Q: The target is UPF0102 protein DEP86_02455, from the Parcubacteria group.

Target sequence: MGDMSVRAVLGLAGEQAAARYLKRHGFRIVDQRWSCRFGEVDLVVEKDNQVVFVEVKTRTSNSFGGGVAAVGFRKSARLRATAYSYLQAKGLIGCPFRIDVVVVEPAGFGRFRISHLPSVVGEED

Starting nanobody, numbered sequentially: QVQLQESGGGLVQAGSSLRLACAATGSIVDFGAMGWYRQAPGKQRGMVAIIFRGGFKYYADSVKGRFTISRDNAKNTVYLQMNSLKPEDTATYYCHAIERRRGVRSPPPNDYWGQGTQVTVSS

Folding the sequences together gives this model.
């Protein structure tokens, strides 16, 4: 039954594509769709002993010439708060972390084009 | 080599305020977080508030809006301002500091606990 919006279906498929992309590039998936009172994080991954929180953005806009979408100040603060909450909940207080963005664009036939933007948000402003 | 000393505890009436302080002395290392935990008789020690190296503050639900954690980085001192105290806040309050962890797979870093300061809130 398909009462799910097209955006919701694309969002889930995009997250799965992002996870596959990250695994192919040496990241280990630690958690998915983790939430707390401050917000949600789409993927939590690890590589080279570093925790990386990943925000997956599915781009379906018809606009041209746009660069990769920046993460605004309020979104950055919410992602950072969610990251710290994760570290507390998992007994990882004190771990360094970064927040990456993975942009996912539909490319037809269920395929996605992936752009990985490392370190978009850090531990501090 | 790192020692934590709490101060500011006491006996107060419900609705009162107290301010706890915890000074870190000795060979100060790069702390990942400092915070306050409390333990009432017959209960497990529980988190009250944490201030992370980056300035983010995290509170137990039971104290949100009433307690405020802060840090003076120059003095390696963390504070807990406790307002609108209730009898259920009665506990021994412990300062905690944990060194920055090298990574997610690294061994747990060294951590340090203070001796505790008693807070008693009467009806």
């Amino acid at each position: 039954m398909g009462d799910m919006s097209v955006r919701a279906v694309l969002g889930l498929a995009g997250e799965q594509a992002a996870a596959r992309y990250l695994k192919r590039h040496g990241f280990r998936i630690v958690d998915q769709r983790w939430s707390c009172r401050f917000g949600e994080v789409d993927l939590v991954v690890e590589k080279d002993n570093q925790v990386v929180f990943v925000e997956v953005k599915t781009r379906t806009s018809n606009s041209f010439g746009g660069g990769v979408a920046a993460v605004g100040f309020r979104k950055s603060a919410r992602l950072r708060a969610t990251a710290y909450s994760y570290l507390q909940a998992k007994g990882l207080i004190g771990c360094p972390f970064r927040i990456d963005v993975v942009v996912v664009e539909p490319a037809g036939f269920g395929r996605f084009r992936i752009s990985h933007l490392p370190s978009v948000v850090g531990e501090e402003d | 080599q790192v020692q934590l000393q709490e101060s500011g505890g006491g006996l107060v009436q419900a609705g009162s305020s107290l301010r706890l302080a915890c000074a870190a002395t000795g060979s100060i290392v790069d702390f990942g977080a400092m915070g306050w935990y409390r333990q009432a008789p017959g209960k497990q020690r529980g988190m009250v508030a944490i201030i992370f190296r980056g300035g983010f503050k995290y509170y137990a639900d039971s104290v949100k809006g009433r307690f405020t954690i802060s840090r003076d980085n120059a003095k390696n001192t963390v504070y807990l301002q406790m307002n609108s105290l209730k009898p259920e806040d009665t506990a021994t309050y412990y300062c905690h500091a944990i060194e920055r962890r090298r990574g997610v797979r690294s061994p747990p870093p060294n951590d340090y606990w203070g001796q505790g300061t008693q807070v008693t809130v009467s009806s």

All structures and outcomes here are model-based predictions, untested by experiment.

What is the expected affinity change for the Y58L candidate?

A: An increase, making it the current lead. In CDR2, Leu58 keeps the tyrosine's packing against the target's Phe38 and Gln88 but leaves Arg37. A smaller hydrophobic side chain may fit better here.

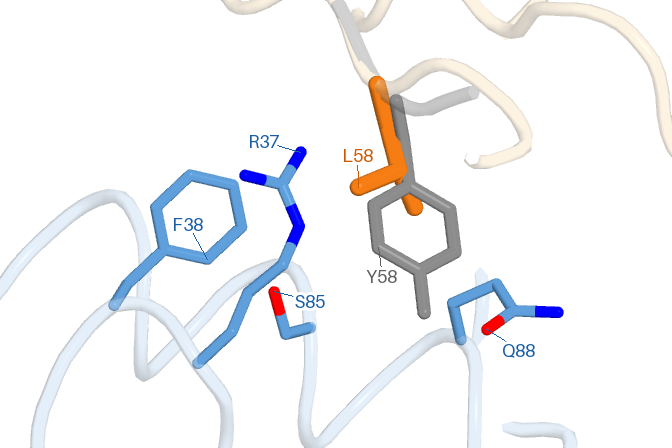
Y58L near target Arg37, Phe38 and Gln88, with the old side chain gray, the new one orange and target residues blue. The close-ups each come from a single predicted structure, whose polar contacts are dashed; some don't hold up in repeat predictions, and the text doesn't count them.

Q: Suppose I98M, R102S and R105Y are introduced into CDR3. What happens to binding?

A: It probably weakens greatly, and no reliable pose emerges. Tyrosine cannot reproduce Arg105's salt bridge to target Glu46, a plausible cost, though the other substitutions may share the blame.

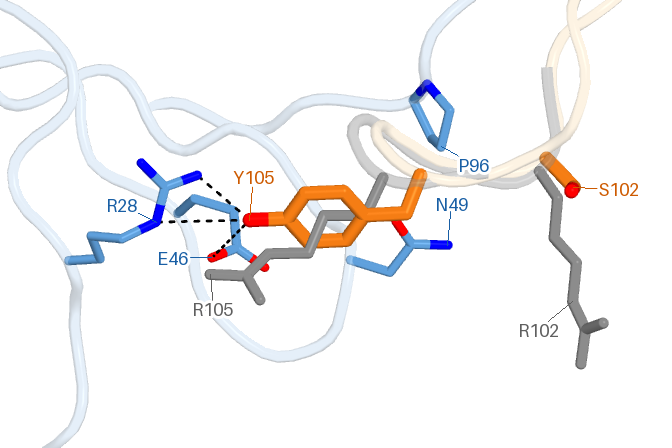
R105Y and R102S near target Arg28, Glu46, Asn49 and Pro96.

Q: Does I98Q show enhanced affinity over the current lead?

A: No, predicted affinity is diminished. Ile98 only grazes target Ile93, whereas glutamine packs against it and hydrogen-bonds to its backbone. These added contacts don't explain the decline.

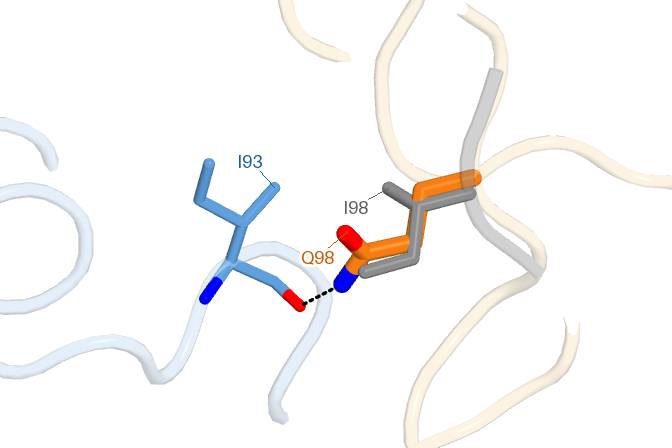
I98Q beside target Ile93.

Q: Is R100E deleterious to binding?

A: Yes, severely so in the prediction, which finds no dependable pose. Arg100 in CDR3 merely brushes target Gly94, so its contacts don't account for the effect of reversing its charge.

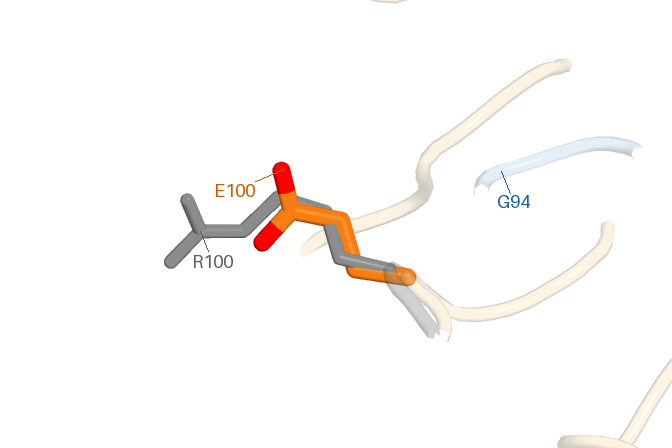
R100E beside target Gly94.

Q: What affinity change is expected for G103T?

A: A large decrease. Threonine packs on target Asn49, but the neighbouring binder residues Val104 and Arg105 lose their backbone hydrogen bonds to it. This CDR3 loop may accommodate the side chain poorly.

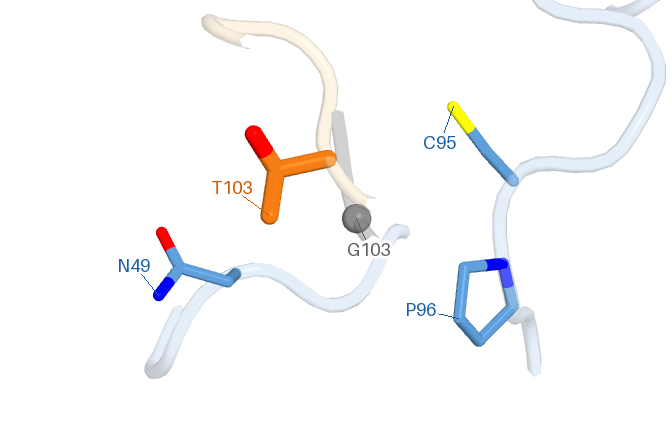
G103T near target Asn49, Cys95 and Pro96.

Q: Suppose I98Q, R100E and V104I go in together. What happens?

A: Binding likely improves, and this becomes the current lead. The pose shifts: Gln98 hydrogen-bonds to the side chain and backbone of target Gln88, and Glu100 rests on Gly94. Ile104 keeps valine's hydrophobic contacts with target Val51 and Leu92 and reaches Val30. In the binder's framework, Tyr37 gains a hydrogen bond to Gln88, and Met47 packs on Phe38. I98Q and R100E each hurt alone, so their value seems to depend on the combination.

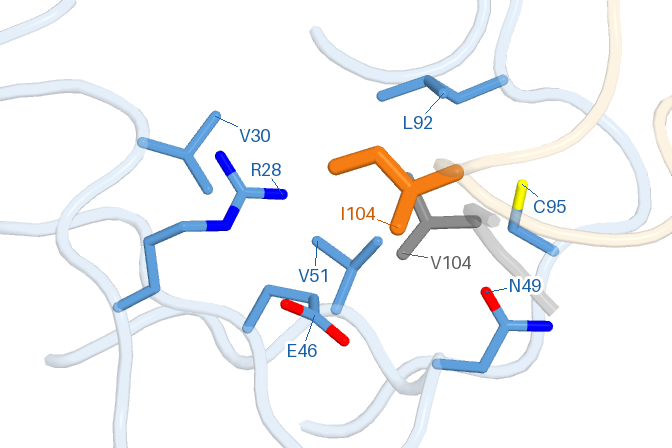
V104I among target Val30, Glu46, Asn49, Val51 and Leu92.

Q: Does combining R101Y, G103H and I104F enhance affinity?

A: No, modelled affinity is greatly diminished, with no trustworthy pose. In the current lead, Arg101 hydrogen-bonds along the target's loop from Gly91 to Cys95, while Ile104 sits against Val51 and Leu92. Three new rings may crowd this part of CDR3.

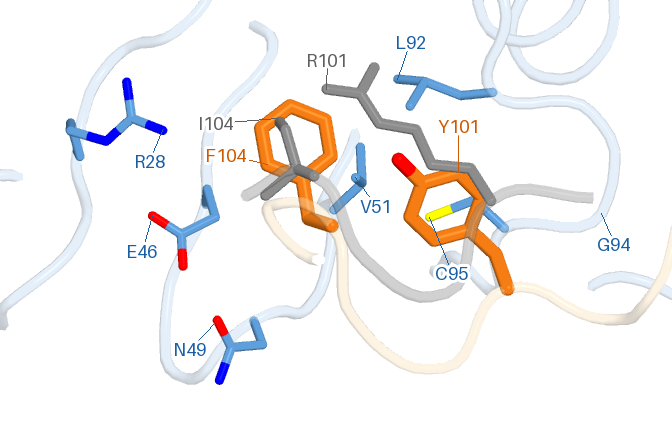
I104F and R101Y near target Glu46, Val51, Leu92 and Cys95.

Q: Are R53I, Q98H and E100R deleterious together?

A: No, they are predicted to be neutral, and the current lead stays. In a shifted pose, His98 packs on target Ile93 instead of bonding to Gln88, and Arg100 forms a salt bridge with Glu123. Ile53 in CDR2 makes only glancing contact. Gains and losses may cancel.

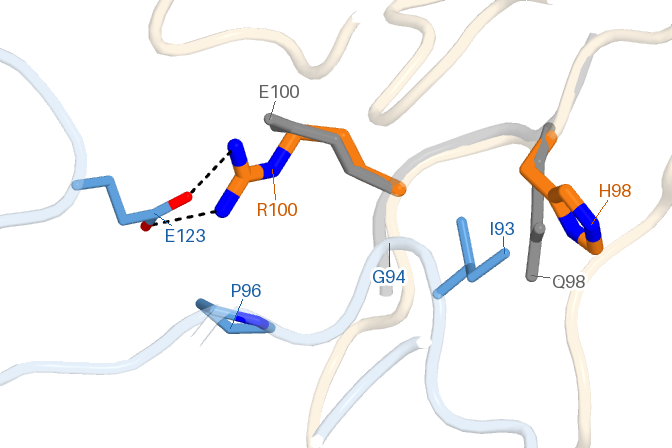
Q98H and E100R near target Ile93, Gly94 and Glu123, with the old binder laid onto the new pose.

Q: What change is expected from G103T in the current lead?

A: An increase in affinity, so it is carried forward. Thr103 packs on target Asn49, which glycine hardly touches, and Gln98 gains packing on Ile93, although Ile104 loses its backbone hydrogen bond to Asn49. The same substitution was very costly earlier, so the surrounding loop and pose probably decide its effect.

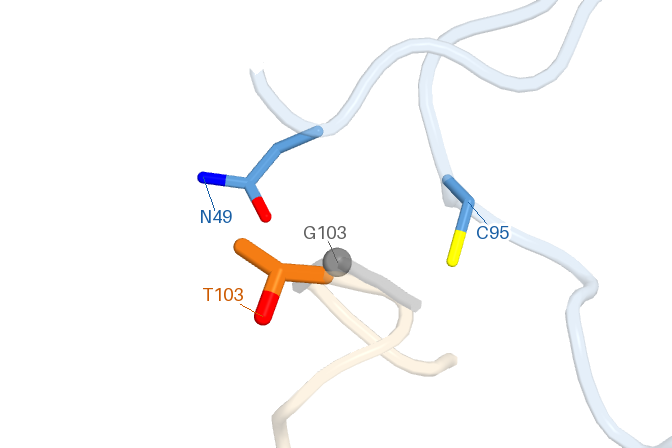
G103T near target Asn49 and Cys95.

Q: Suppose F52Y is introduced into CDR2. What happens to binding?

A: Probably little change, and Phe52 stays. Either ring packs on target Tyr84, Gln88 and Ile93. Tyrosine adds a hydrogen bond to Gln88, perhaps offset by lost packing from the binder's Ile50 and Leu58.

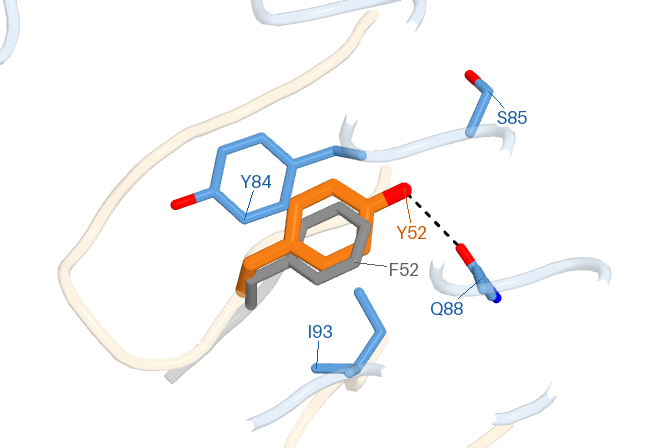
F52Y among target Tyr84, Gln88 and Ile93.

Q: Does the candidate with F56Y, L58F and P109V show enhanced affinity?

A: No, computed affinity is diminished. The new CDR2 rings keep their predecessors' partners, including target Ala81 and Tyr84. However, Val109 in CDR3 loses proline's packing on Gly91, and the binder's Met47 and Gln98 lose contacts with Phe38 and Gln88, respectively.

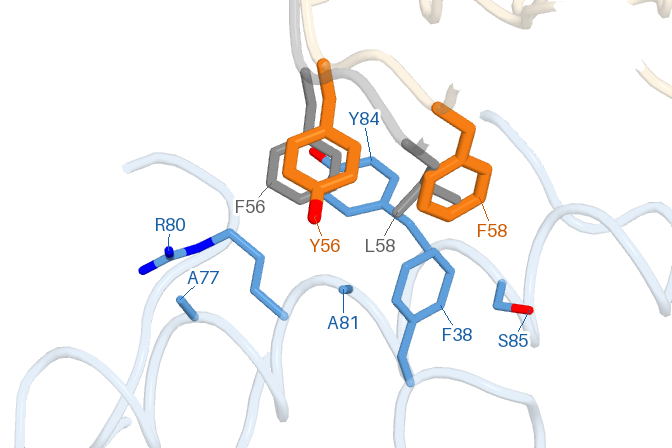
L58F and F56Y near target Phe38, Arg80, Ala81, Tyr84 and Ser85.

Q: Is the combination of F52I, L58W and P109N deleterious?

A: Yes, according to the prediction. Ile52 no longer reaches target Gln88, Trp58 trades Ala81 and Tyr84 for Gln88, and Asn109 leaves Gly91. The bulky tryptophan may disturb the fit against the helix, but no substitution is isolated.

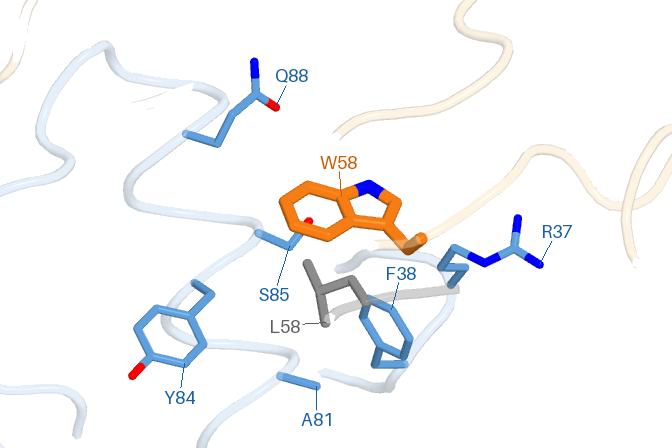
L58W near target Phe38, Ala81, Tyr84, Ser85 and Gln88.

Q: What is the expected affinity change with I28T, G54N and T103I?

A: An increase, and all three enter the current lead. Asn54 in CDR2 hydrogen-bonds to target Tyr84, where glycine had no steady contact. Ile103 touches Asn49 more lightly than threonine, but the backbones of binder Arg102 and Ile104 now bond to it. Position 28 in CDR1 stays out of contact. The added hydrogen bonds may explain the gain.

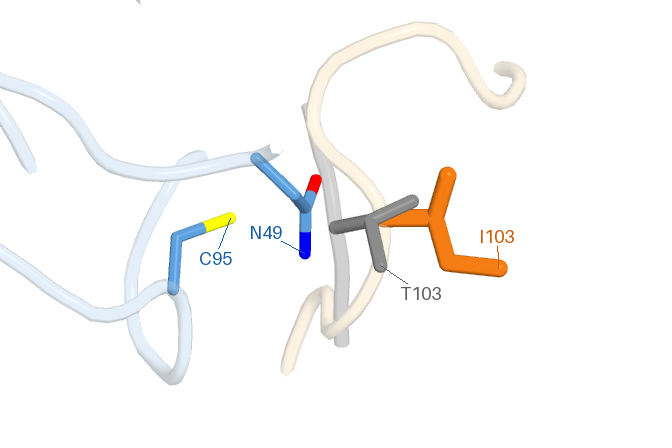
T103I near target Asn49 and Cys95.

Q: Suppose F56H, R102Y and I103L are introduced. What happens?

A: Binding probably weakens. The smaller, more polar His56 loses phenylalanine's packing on target Ala81, and binder Arg101 stops packing on Cys95. Either could matter. Tyr102 keeps the backbone bond to Asn49, and Leu103 remains peripheral.

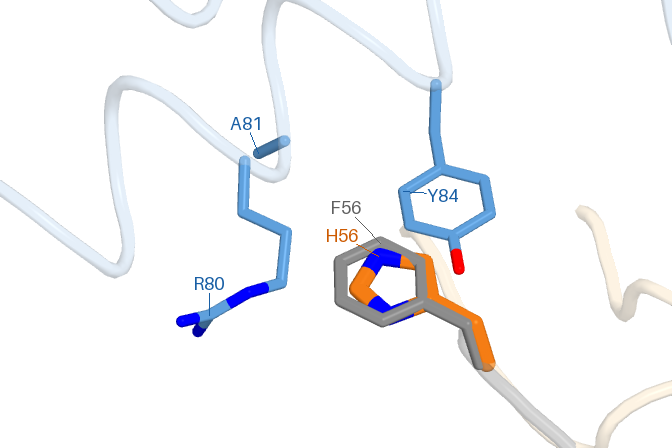
F56H against target Arg80, Ala81 and Tyr84.

Q: Do G32V, F56V and I104Y together enhance affinity?

A: No, predicted affinity falls sharply, and the pose becomes uncertain. Val56 removes a ring from the target's helix, Tyr104 may be too large for the site by Val51 and Leu92, and Val32 adds bulk in CDR1 near Ile93.

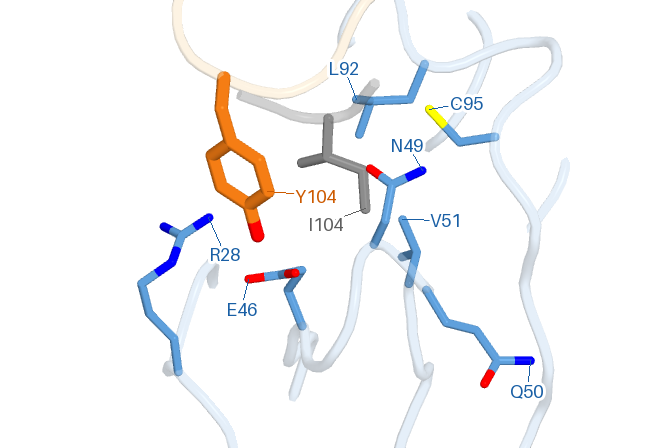
I104Y near target Glu46, Val51 and Leu92, with the variant laid onto the earlier design's pose.

Q: Are Y59N, R102N and P109G deleterious?

A: Yes, strongly so in the model. Position 59 in CDR2 still skims target Phe38, and Asn102 keeps the backbone bond to Asn49. But Gly109 scarcely meets Gly91, and binder Arg101 loses packing on Gly91 and Cys95. Replacing rigid proline with flexible glycine may loosen CDR3.

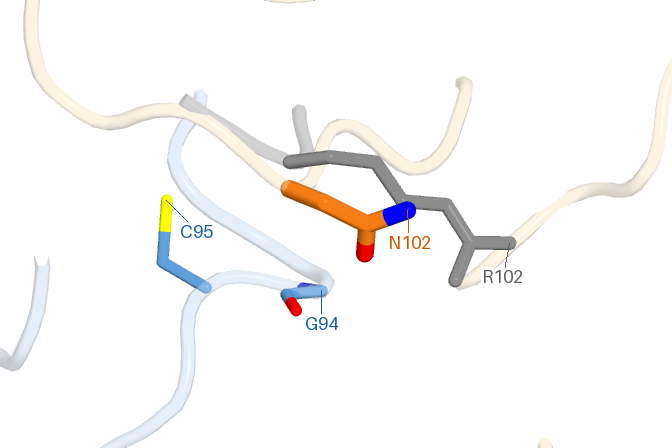
R102N near target Gly94 and Cys95.

Q: What affinity change is expected for F56Y alone?

A: None to speak of, so Phe56 stays. Tyrosine preserves the packing on target Arg80, Ala81 and Tyr84, and its extra hydrogen bond to Ala81's backbone brings no evident benefit. This suggests that L58F or P109V caused the earlier decline involving F56Y.

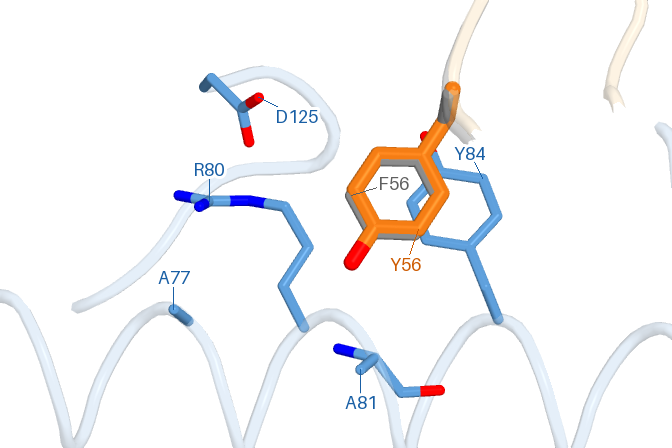
F56Y against target Arg80, Ala81 and Tyr84.

Q: Suppose G32L, Y59F and R101K are introduced. What happens?

A: Binding likely weakens greatly, with no convincing pose. Lysine keeps the charge but lacks Arg101's branched tip, and may not sustain its hydrogen bonds to the backbone of target Lys90 and Gly91. Leu32 could also crowd Ile93, while position 59 has little contact to lose.

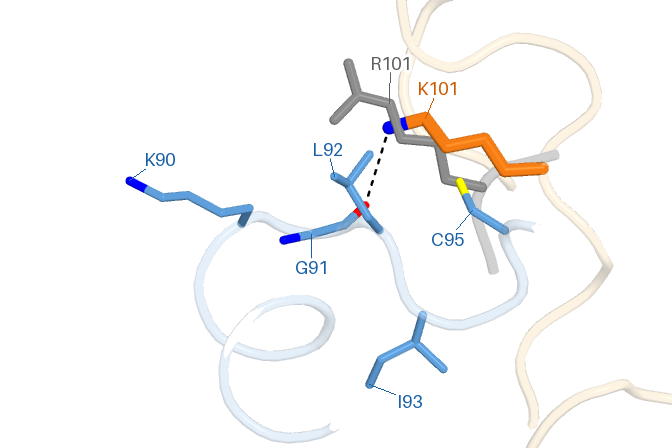
R101K beside the target stretch from Lys90 to Cys95.

Q: Which design is best overall?

A: The one carrying I28T, G54N, Y58L, I98Q, R100E, G103I and V104I. It is predicted to bind far better than the start, with a confidently modelled interface.

Final sequence: QVQLQESGGGLVQAGSSLRLACAATGSTVDFGAMGWYRQAPGKQRGMVAIIFRNGFKLYADSVKGRFTISRDNAKNTVYLQMNSLKPEDTATYYCHAQEERRIIRSPPPNDYWGQGTQVTVSS

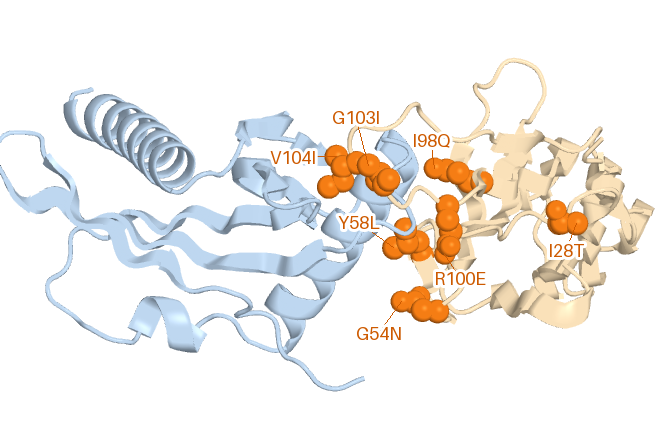
The final complex, with the target pale blue, the binder pale orange and side chains that differ from the start as orange spheres.

Q: What does this target want from a binder?

A: Against the target's helix from Arg80 to Gln88 and nearby Phe38, the predictions favor phenylalanine or tyrosine at binder positions 52 and 56, and leucine at 58. Hydrogen bonds complement that packing: Asn54 to target Tyr84, and the binder's Tyr37 and Gln98 to Gln88.

In CDR3, they favor Arg101 along the target's Lys90 to Cys95 stretch, a branched aliphatic residue at 104 against Val51 and Leu92, Arg105 paired with Glu46, and Pro109 on Gly91. Positions 98, 100 and 103 depend on context and are best judged in combination.

They disfavor candidates with rings at 104, side chains at 32, smaller residues at 56, or replacements for Arg101 or Pro109, although all of these came alongside other substitutions. An extra hydrogen bond alone does not ensure better predicted binding.